Interviewer: The surface this antibody Fv covers is a patch of helices and neighbouring loops, including both ends of the chain, on a bacterial addiction module toxin of the HicA family. Numbering runs sequentially along each chain, not by an antibody scheme.

The target is: MTQLPLLSGREIIKTLARAGYYEVRQRGSHIRLRHKTRRPVTVPNYPTVSRGLLSKILRETEITVAEFADLL

The starting design is: VH: QVQLVQSGAEVKKPGASVKVSCKASGYTFTSQPIHWVRQAPGQGLEWIGYIHPKRGFAYYNQKFKNRVTMTRDTSTSTAYMELSRLRSEDTAVYYCARFGRYGGSLLYAMGIWGQGTTLTVSS VL: DIQMTQSPSSLSASVGDRVTITCKASQSDFSSSKRYFNWYQQKPGKAPKLLIYAASNLQSGVPSRFSGSGSGTDFTLTISPVQAEDFATYYCQQLSFNTITFGAGTKLELK

Structure prediction before any mutation:
Amino acid sequence: MTQLPLLSGREIIKTLARAGYYEVRQRGSHIRLRHKTRRPVTVPNYPTVSRGLLSKILRETEITVAEFADLL
Amino acid sequence: QVQLVQSGAEVKKPGASVKVSCKASGYTFTSQPIHWVRQAPGQGLEWIGYIHPKRGFAYYNQKFKNRVTMTRDTSTSTAYMELSRLRSEDTAVYYCARFGRYGGSLLYAMGIWGQGTTLTVSS
Amino acid sequence: DIQMTQSPSSLSASVGDRVTITCKASQSDFSSSKRYFNWYQQKPGKAPKLLIYAASNLQSGVPSRFSGSGSGTDFTLTISPVQAEDFATYYCQQLSFNTITFGAGTKLELK
């Protein structure tokens, strides 16, 4: 419990939606999200997304780990 | 009214452990993390980490990762921070804190604080 | 790791003065650094109290004589005019990607 959580792609998308992201398209397992003021991001809709990939998603969206935890 | 109420002062010897509690009221305990911050006498504020009560997910400042454990009991709306292998430099006031809200939106700032728990570590 | 350099470490002022406290981060993790920058007031024996969030927004109940500004790595808290109840220690705070860092504090003493 000292690391980022193991979440599904859908859980990540739901959490990003609470930060104002919305789904704009899907290609295969990959779902593209946009935000009014933040950078767009693609989230793979895997049953389990690795901690490294979640970290990359958070850095790309410019969301801190603390902020993401608040939104879970 | 949102409140965080902490356990009382502790006196410990070096090498021991301490477990501080933080009881939340006035909001849904599982809806957001509880952060822990400490302040040594005459010193500034130092962030220790947080626990999100919904899943028990905790994230620690690397300085403390091998000595701190954060837990919670959702049935009592209480968060806990345990610090092990205590040293004299762990003497501090320990606070729990929560982010604030404005108009339903989350502030990324600690708007709600517990009253603090004084820990003294001495021989 | 982000280091916060807060200055001055202490200062004395009279009621009615304008005082300025600055905080410099060693780096900024994000283009929107203002969103993650805050100011706190702490009086002896008390928990810190949030004054300003997201660099410039006053927390509810905070008097308008407090103001914040800045962006990137440089942030400023201004108190004008200083009142007797403003003696305290002031801390800046920045959230980085995976940590939360406080400045070392500025003790404001009233003459």

What kind of evidence do we have?

Designer: Every structure and outcome here is computed, and none is measured. Each trial is compared with the parent, the best design so far.

Interviewer: What do heavy-chain H52Y and L106F do to the strength of the complex?

Designer: They are predicted to weaken it. In the parent, heavy-chain His52 hydrogen-bonds to the backbone of target Ala69, and heavy-chain Leu106 rests against target Asp70. Larger rings may fit poorly there, but the variant has no reliable structure, and neither substitution is tested alone.

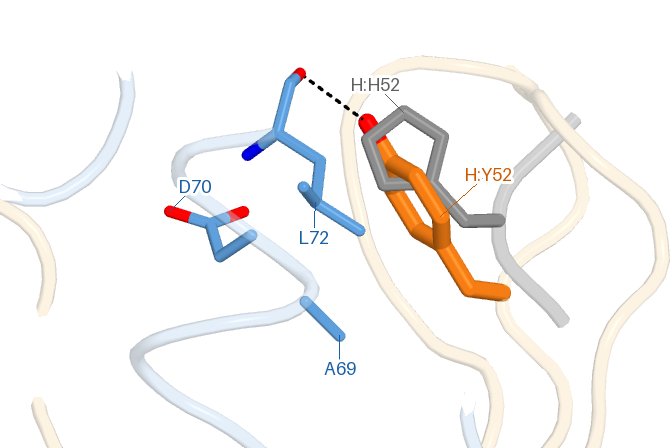
Heavy-chain H52Y near target Ala69, Asp70 and Leu72, with the old side chain gray, the new one orange and target residues blue. Only one of the repeated predictions is pictured each time, with dashes for its possible hydrogen bonds; the text goes by what most predictions agree on, which may be fewer bonds.

Interviewer: Does the heavy-chain A58Y variant lose affinity for the target?

Designer: No, predicted affinity is about the same, so the parent stays. Heavy-chain Ala58 only grazes target Thr2 and Gln3, which suggests there is little to lose. Where the tyrosine would sit is uncertain.

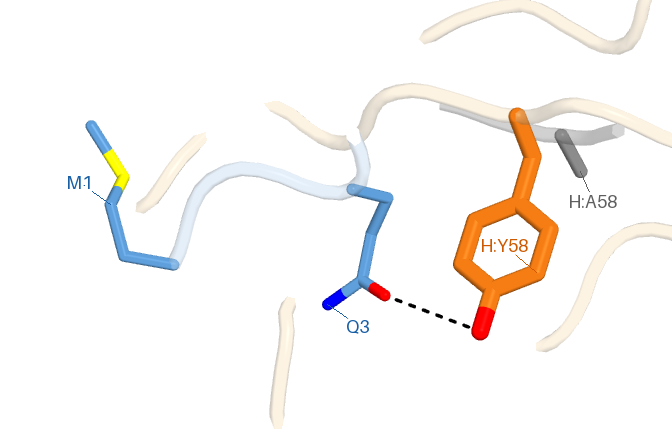
Heavy-chain A58Y with target Met1 and Gln3.

Interviewer: Would heavy-chain H52F with light-chain R35G be worth keeping?

Designer: No, predicted binding declines. Glycine removes the positive charge of light-chain Arg35 from beside target Arg38, which might ease repulsion, but phenylalanine cannot make the heavy-chain histidine's hydrogen bond to target Ala69. Both pairs that replace heavy-chain His52 fare worse, hinting that it matters, though neither gives a dependable model.

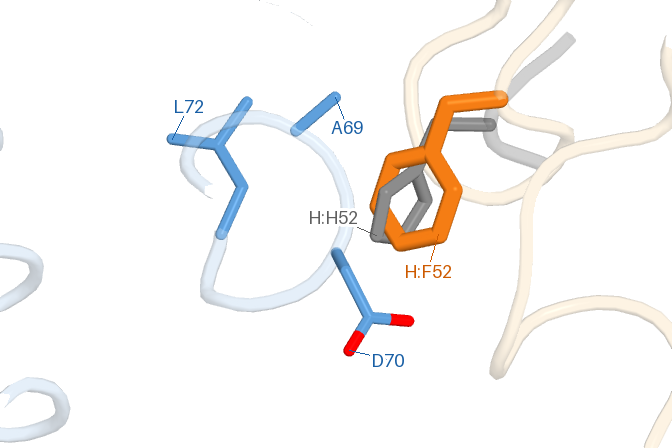
Heavy-chain H52F with target Ala69, Asp70 and Leu72.

Interviewer: Would heavy-chain Q32H with light-chain S32N bind better or worse than the parent?

Designer: Better, by prediction, and both are carried forward. Heavy-chain position 32 has no steady target contact before or after, and light-chain position 32 just brushes target Glu62 either way. Elsewhere, heavy-chain Phe99 gains contact with target Ala66, while light-chain Tyr36 loses its hydrogen bond to target Arg38 and its packing against Glu67. These contacts don't clearly explain the gain.

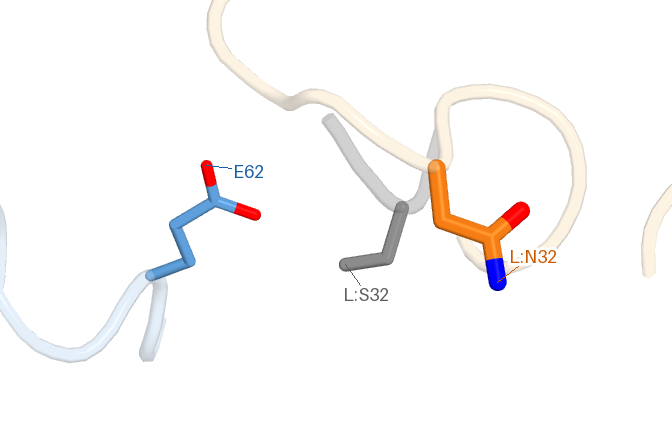
Light-chain S32N with target Glu62.

Interviewer: Do you expect heavy-chain P33Y to improve, impair or maintain binding?

Designer: It is expected to impair binding severely. Heavy-chain Pro33, in CDR-H1, lies against target Asp70. The variant cannot be placed with confidence, but a plausible reading is that tyrosine's long, rigid ring overfills a space that compact proline fits.

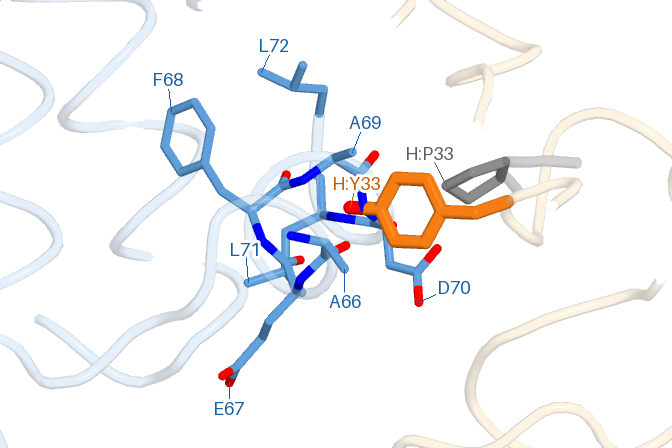
Heavy-chain P33Y, laid onto the parent's pose, with target residues Ala66 through Leu72.

Interviewer: Is heavy-chain Y50R with light-chain F30W likely to be harmful?

Designer: Yes, the pair is predicted to harm binding. Heavy-chain Tyr50 covers target Val65, Ala66 and Ala69 and hydrogen-bonds to that valine's backbone. Light-chain Phe30 leans on target Glu62 and Thr64. Arginine would bring charge to a nonpolar patch and tryptophan would add bulk. Either could be responsible, and the variant's arrangement is unresolved.

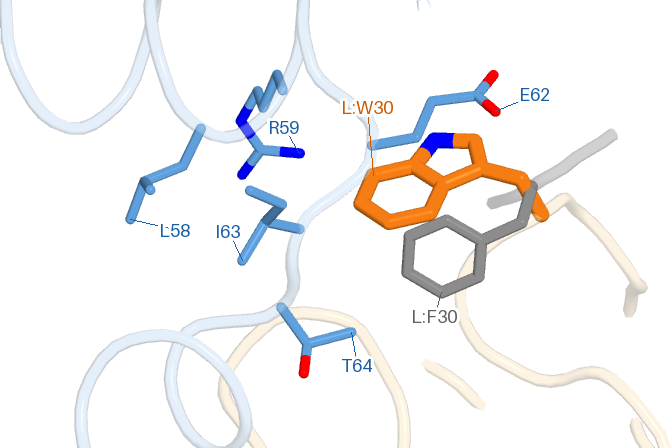
Light-chain F30W with target Leu58, Arg59, Glu62, Ile63 and Thr64.

Interviewer: What do light-chain R35E and F97D do to the strength of the complex?

Designer: They weaken it greatly in the prediction. Light-chain Phe97, in CDR-L3, nestles among target Ser55, Leu58, Arg59 and Val65, and its backbone hydrogen-bonds to that valine's. Aspartate probably cannot replace the ring's packing. Light-chain Arg35, although near target Arg38, forms a salt bridge with target Glu67 in this parent, and glutamate could turn that attraction into repulsion. No trustworthy structure confirms either explanation.

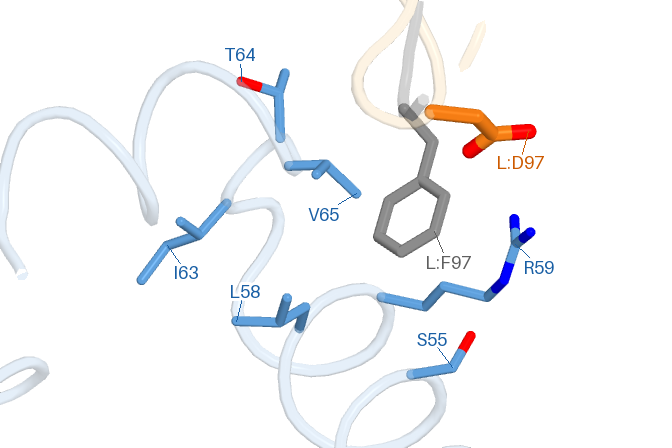
Light-chain F97D, laid onto the parent's pose, with target Ser55, Leu58, Arg59 and Val65.

Interviewer: Does the heavy-chain Y108D variant lose affinity?

Designer: No, computed affinity is roughly preserved, and the parent stays. Heavy-chain Tyr108, in CDR-H3, touches and hydrogen-bonds to target Glu67, whereas aspartate makes no lasting contact. Meanwhile, heavy-chain His52 shifts from target Ala69 to Asp70, and heavy-chain Arg55 reaches target Leu72. Those adjustments may compensate, or the tyrosine may contribute little.

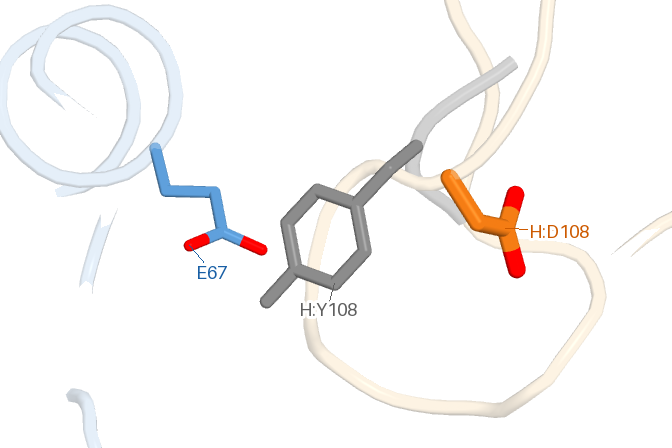
Heavy-chain Y108D with target Glu67.

Interviewer: Would heavy-chain S31R and F57N be worth adopting?

Designer: Yes, predicted binding improves greatly, and this becomes the parent. Heavy-chain Arg31 only skims target Asp70, as serine does. Heavy-chain Asn57 gives up the ring's packing against target Gln3, Leu4 and Pro5, keeping a faint touch on the proline. Elsewhere, heavy-chain His32 gains a hydrogen bond to target Asp70, heavy-chain His52 meets target Leu72, and heavy-chain Leu106 meets target Leu71. Positive charge near the aspartate may help, but neither substitution can take the credit alone.

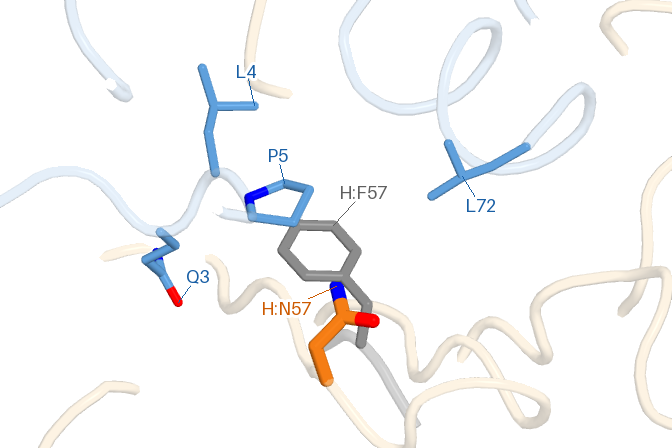
Heavy-chain F57N with target Gln3, Leu4, Pro5 and Leu72.

Interviewer: Would heavy-chain P33L with N57F bind better or worse than that parent?

Designer: Better, as modelled, so both are kept. Heavy-chain Leu33 retains proline's contacts with target Ala69 and Asp70 and adds Ala66. Its backbone also hydrogen-bonds to that aspartate, plausibly through the amide hydrogen that proline lacks, while the bond from heavy-chain His32 disappears. Restored heavy-chain Phe57 spreads over target Leu4, Pro5, Ala69 and Leu72, where asparagine hardly reaches. Since pairs that remove and restore this ring both improve, its own contribution remains unclear.

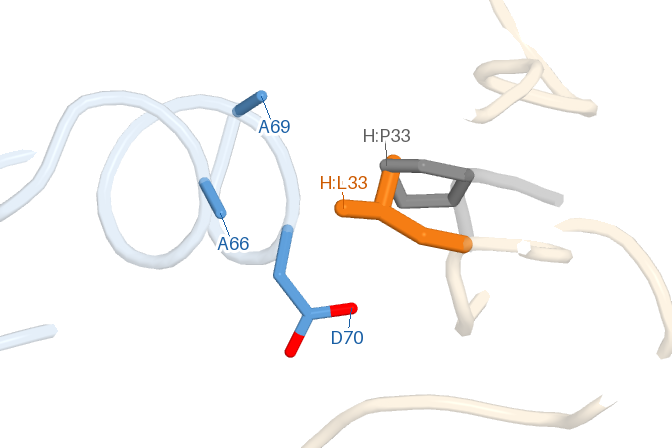
Heavy-chain P33L with target Ala66, Ala69 and Asp70.

Interviewer: What is your estimate for heavy-chain L33K with light-chain F97E: improved, impaired or maintained binding?

Designer: Sharply impaired, according to the prediction. Heavy-chain Leu33 sits against target Ala66, Ala69 and Asp70, and light-chain Phe97 against a group including target Met1, Leu58 and Val65. Burying charges beside those nonpolar residues is probably costly, even with opposite charges nearby. There is no firm model of the variant, and the two effects can't be separated.

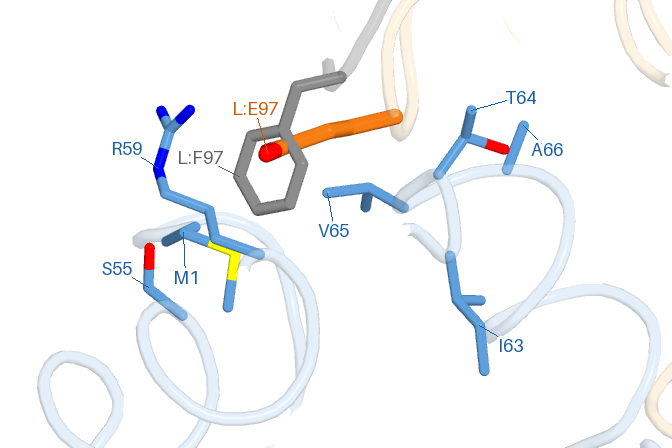
Light-chain F97E, laid onto the parent's pose, with target Met1, Ser55, Arg59 and Val65.

Interviewer: Is heavy-chain Y50R on its own likely to be harmful?

Designer: Yes, predicted binding falls steeply, and this time a single substitution is responsible. Heavy-chain Tyr50, in CDR-H2, lies over target Ala66 and Ala69. The arginine's placement is uncertain, but alanine methyl groups offer nothing to balance a charge, so they presumably suit an aromatic face better.

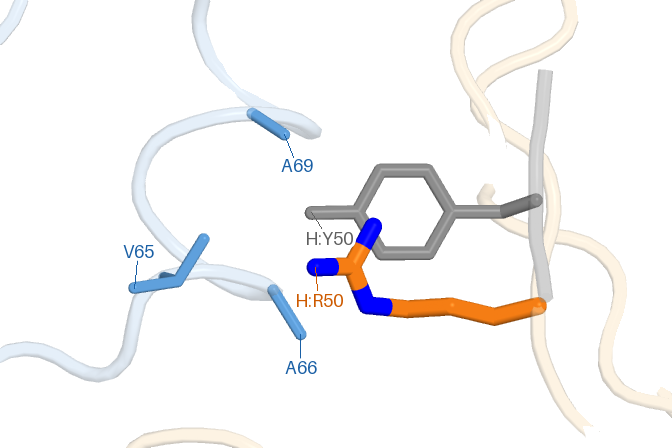
Heavy-chain Y50R with target Val65, Ala66 and Ala69.

Interviewer: What does heavy-chain G100T do to the strength of the complex?

Designer: It is predicted to strengthen it, and the variant becomes the parent. Heavy-chain Gly100 lightly touches target Asp70, and threonine has no persistent target contact, so the effect looks indirect. Heavy-chain Phe99 gains packing with target Glu67, and heavy-chain Leu106 with target Ala19 and Arg38, although heavy-chain Tyr108 and light-chain Tyr36 lose hydrogen bonds to target Glu67. Replacing flexible glycine with a branched residue may settle CDR-H3 into a more suitable shape.

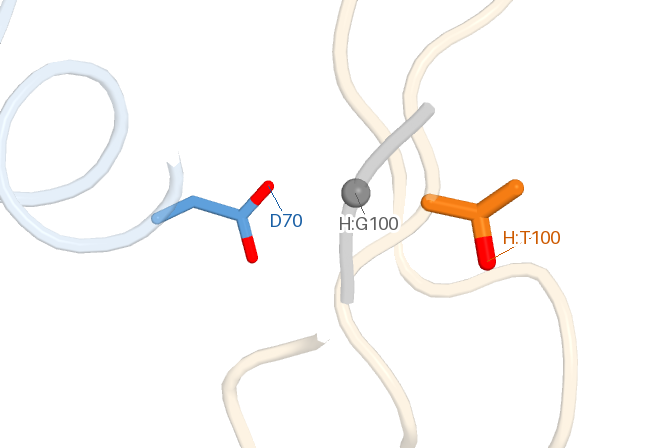
Heavy-chain G100T with target Asp70.

Interviewer: Does the heavy-chain Y50W variant lose affinity?

Designer: No, modelled affinity holds about level, and the parent keeps tyrosine. Tryptophan covers the same target Ala66 and Ala69 and extends to Val65, without evident benefit. Set beside the arginine result, this suggests that aromatic character matters more here than exact ring size.

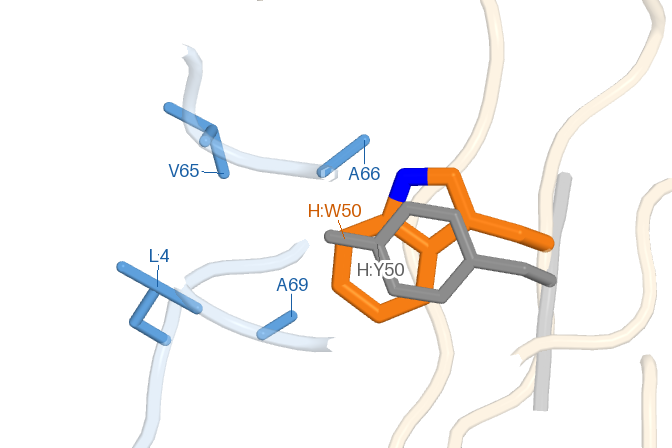
Heavy-chain Y50W with target Leu4, Val65, Ala66 and Ala69.

Interviewer: Would heavy-chain A58L with light-chain S96Q be worth keeping?

Designer: No, binding is predicted to decline. Both positions stay at the fringe: heavy-chain Leu58 grazes target Thr2 as well as the Gln3 that alanine reaches, and light-chain position 96 skims target Thr64 either way. A backbone hydrogen bond from heavy-chain Tyr60 moves from target Gln3 to Thr2. These small changes leave the decline unexplained.

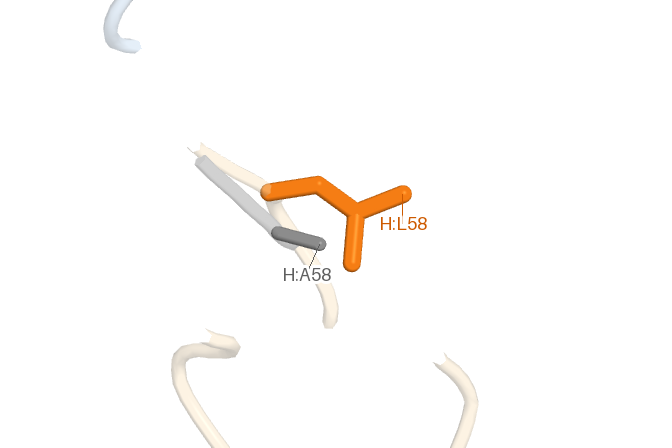
Heavy-chain A58L, with no target residue close enough to be drawn.

Interviewer: Which design comes out best overall?

Designer: The one carrying heavy-chain S31R, Q32H, P33L and G100T with light-chain S32N, and with heavy-chain position 57 back at phenylalanine. It is predicted to bind far better than the start, and its interface is modelled with confidence.

Its sequence is: VH: QVQLVQSGAEVKKPGASVKVSCKASGYTFTRHLIHWVRQAPGQGLEWIGYIHPKRGFAYYNQKFKNRVTMTRDTSTSTAYMELSRLRSEDTAVYYCARFTRYGGSLLYAMGIWGQGTTLTVSS VL: DIQMTQSPSSLSASVGDRVTITCKASQSDFSNSKRYFNWYQQKPGKAPKLLIYAASNLQSGVPSRFSGSGSGTDFTLTISPVQAEDFATYYCQQLSFNTITFGAGTKLELK

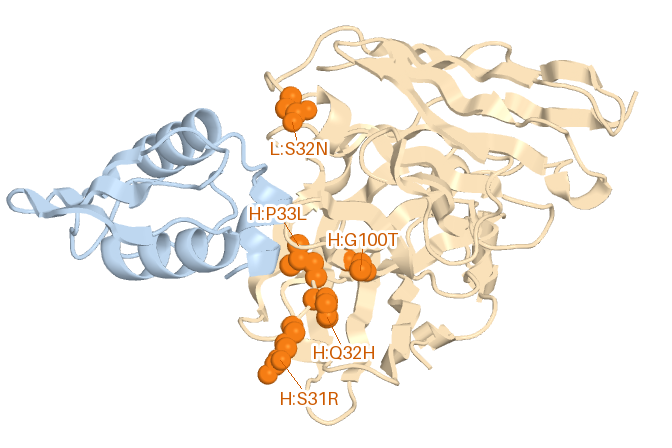
The whole final complex, with the target pale blue, the binder pale orange and side chains that differ from the start as orange spheres.

Interviewer: So what does this target want from a binder?

Designer: The predictions favor nonpolar cover around target Val65, Ala66 and Ala69. That means tyrosine or tryptophan at heavy-chain 50 and, judging from paired substitutions, leucine at heavy-chain 33 and phenylalanine at light-chain 97. They also favor threonine over glycine at heavy-chain 100, perhaps to position heavy-chain Phe99 and Leu106 against the target.

Polar contacts surround that core in the model. Heavy-chain His52 bonds to the target backbone, heavy-chain Arg55 pairs with target Glu11, and light-chain Ser31 and Tyr36 bond to target Glu62, though of these only the histidine is varied. Heavy-chain 108 appears more forgiving.

The predictions argue most directly against tyrosine at heavy-chain 33 and arginine at heavy-chain 50. With less certainty, because the substitutions come in pairs, they also disfavor lysine at heavy-chain 33, acidic residues at light-chain 97 and larger rings in place of heavy-chain His52.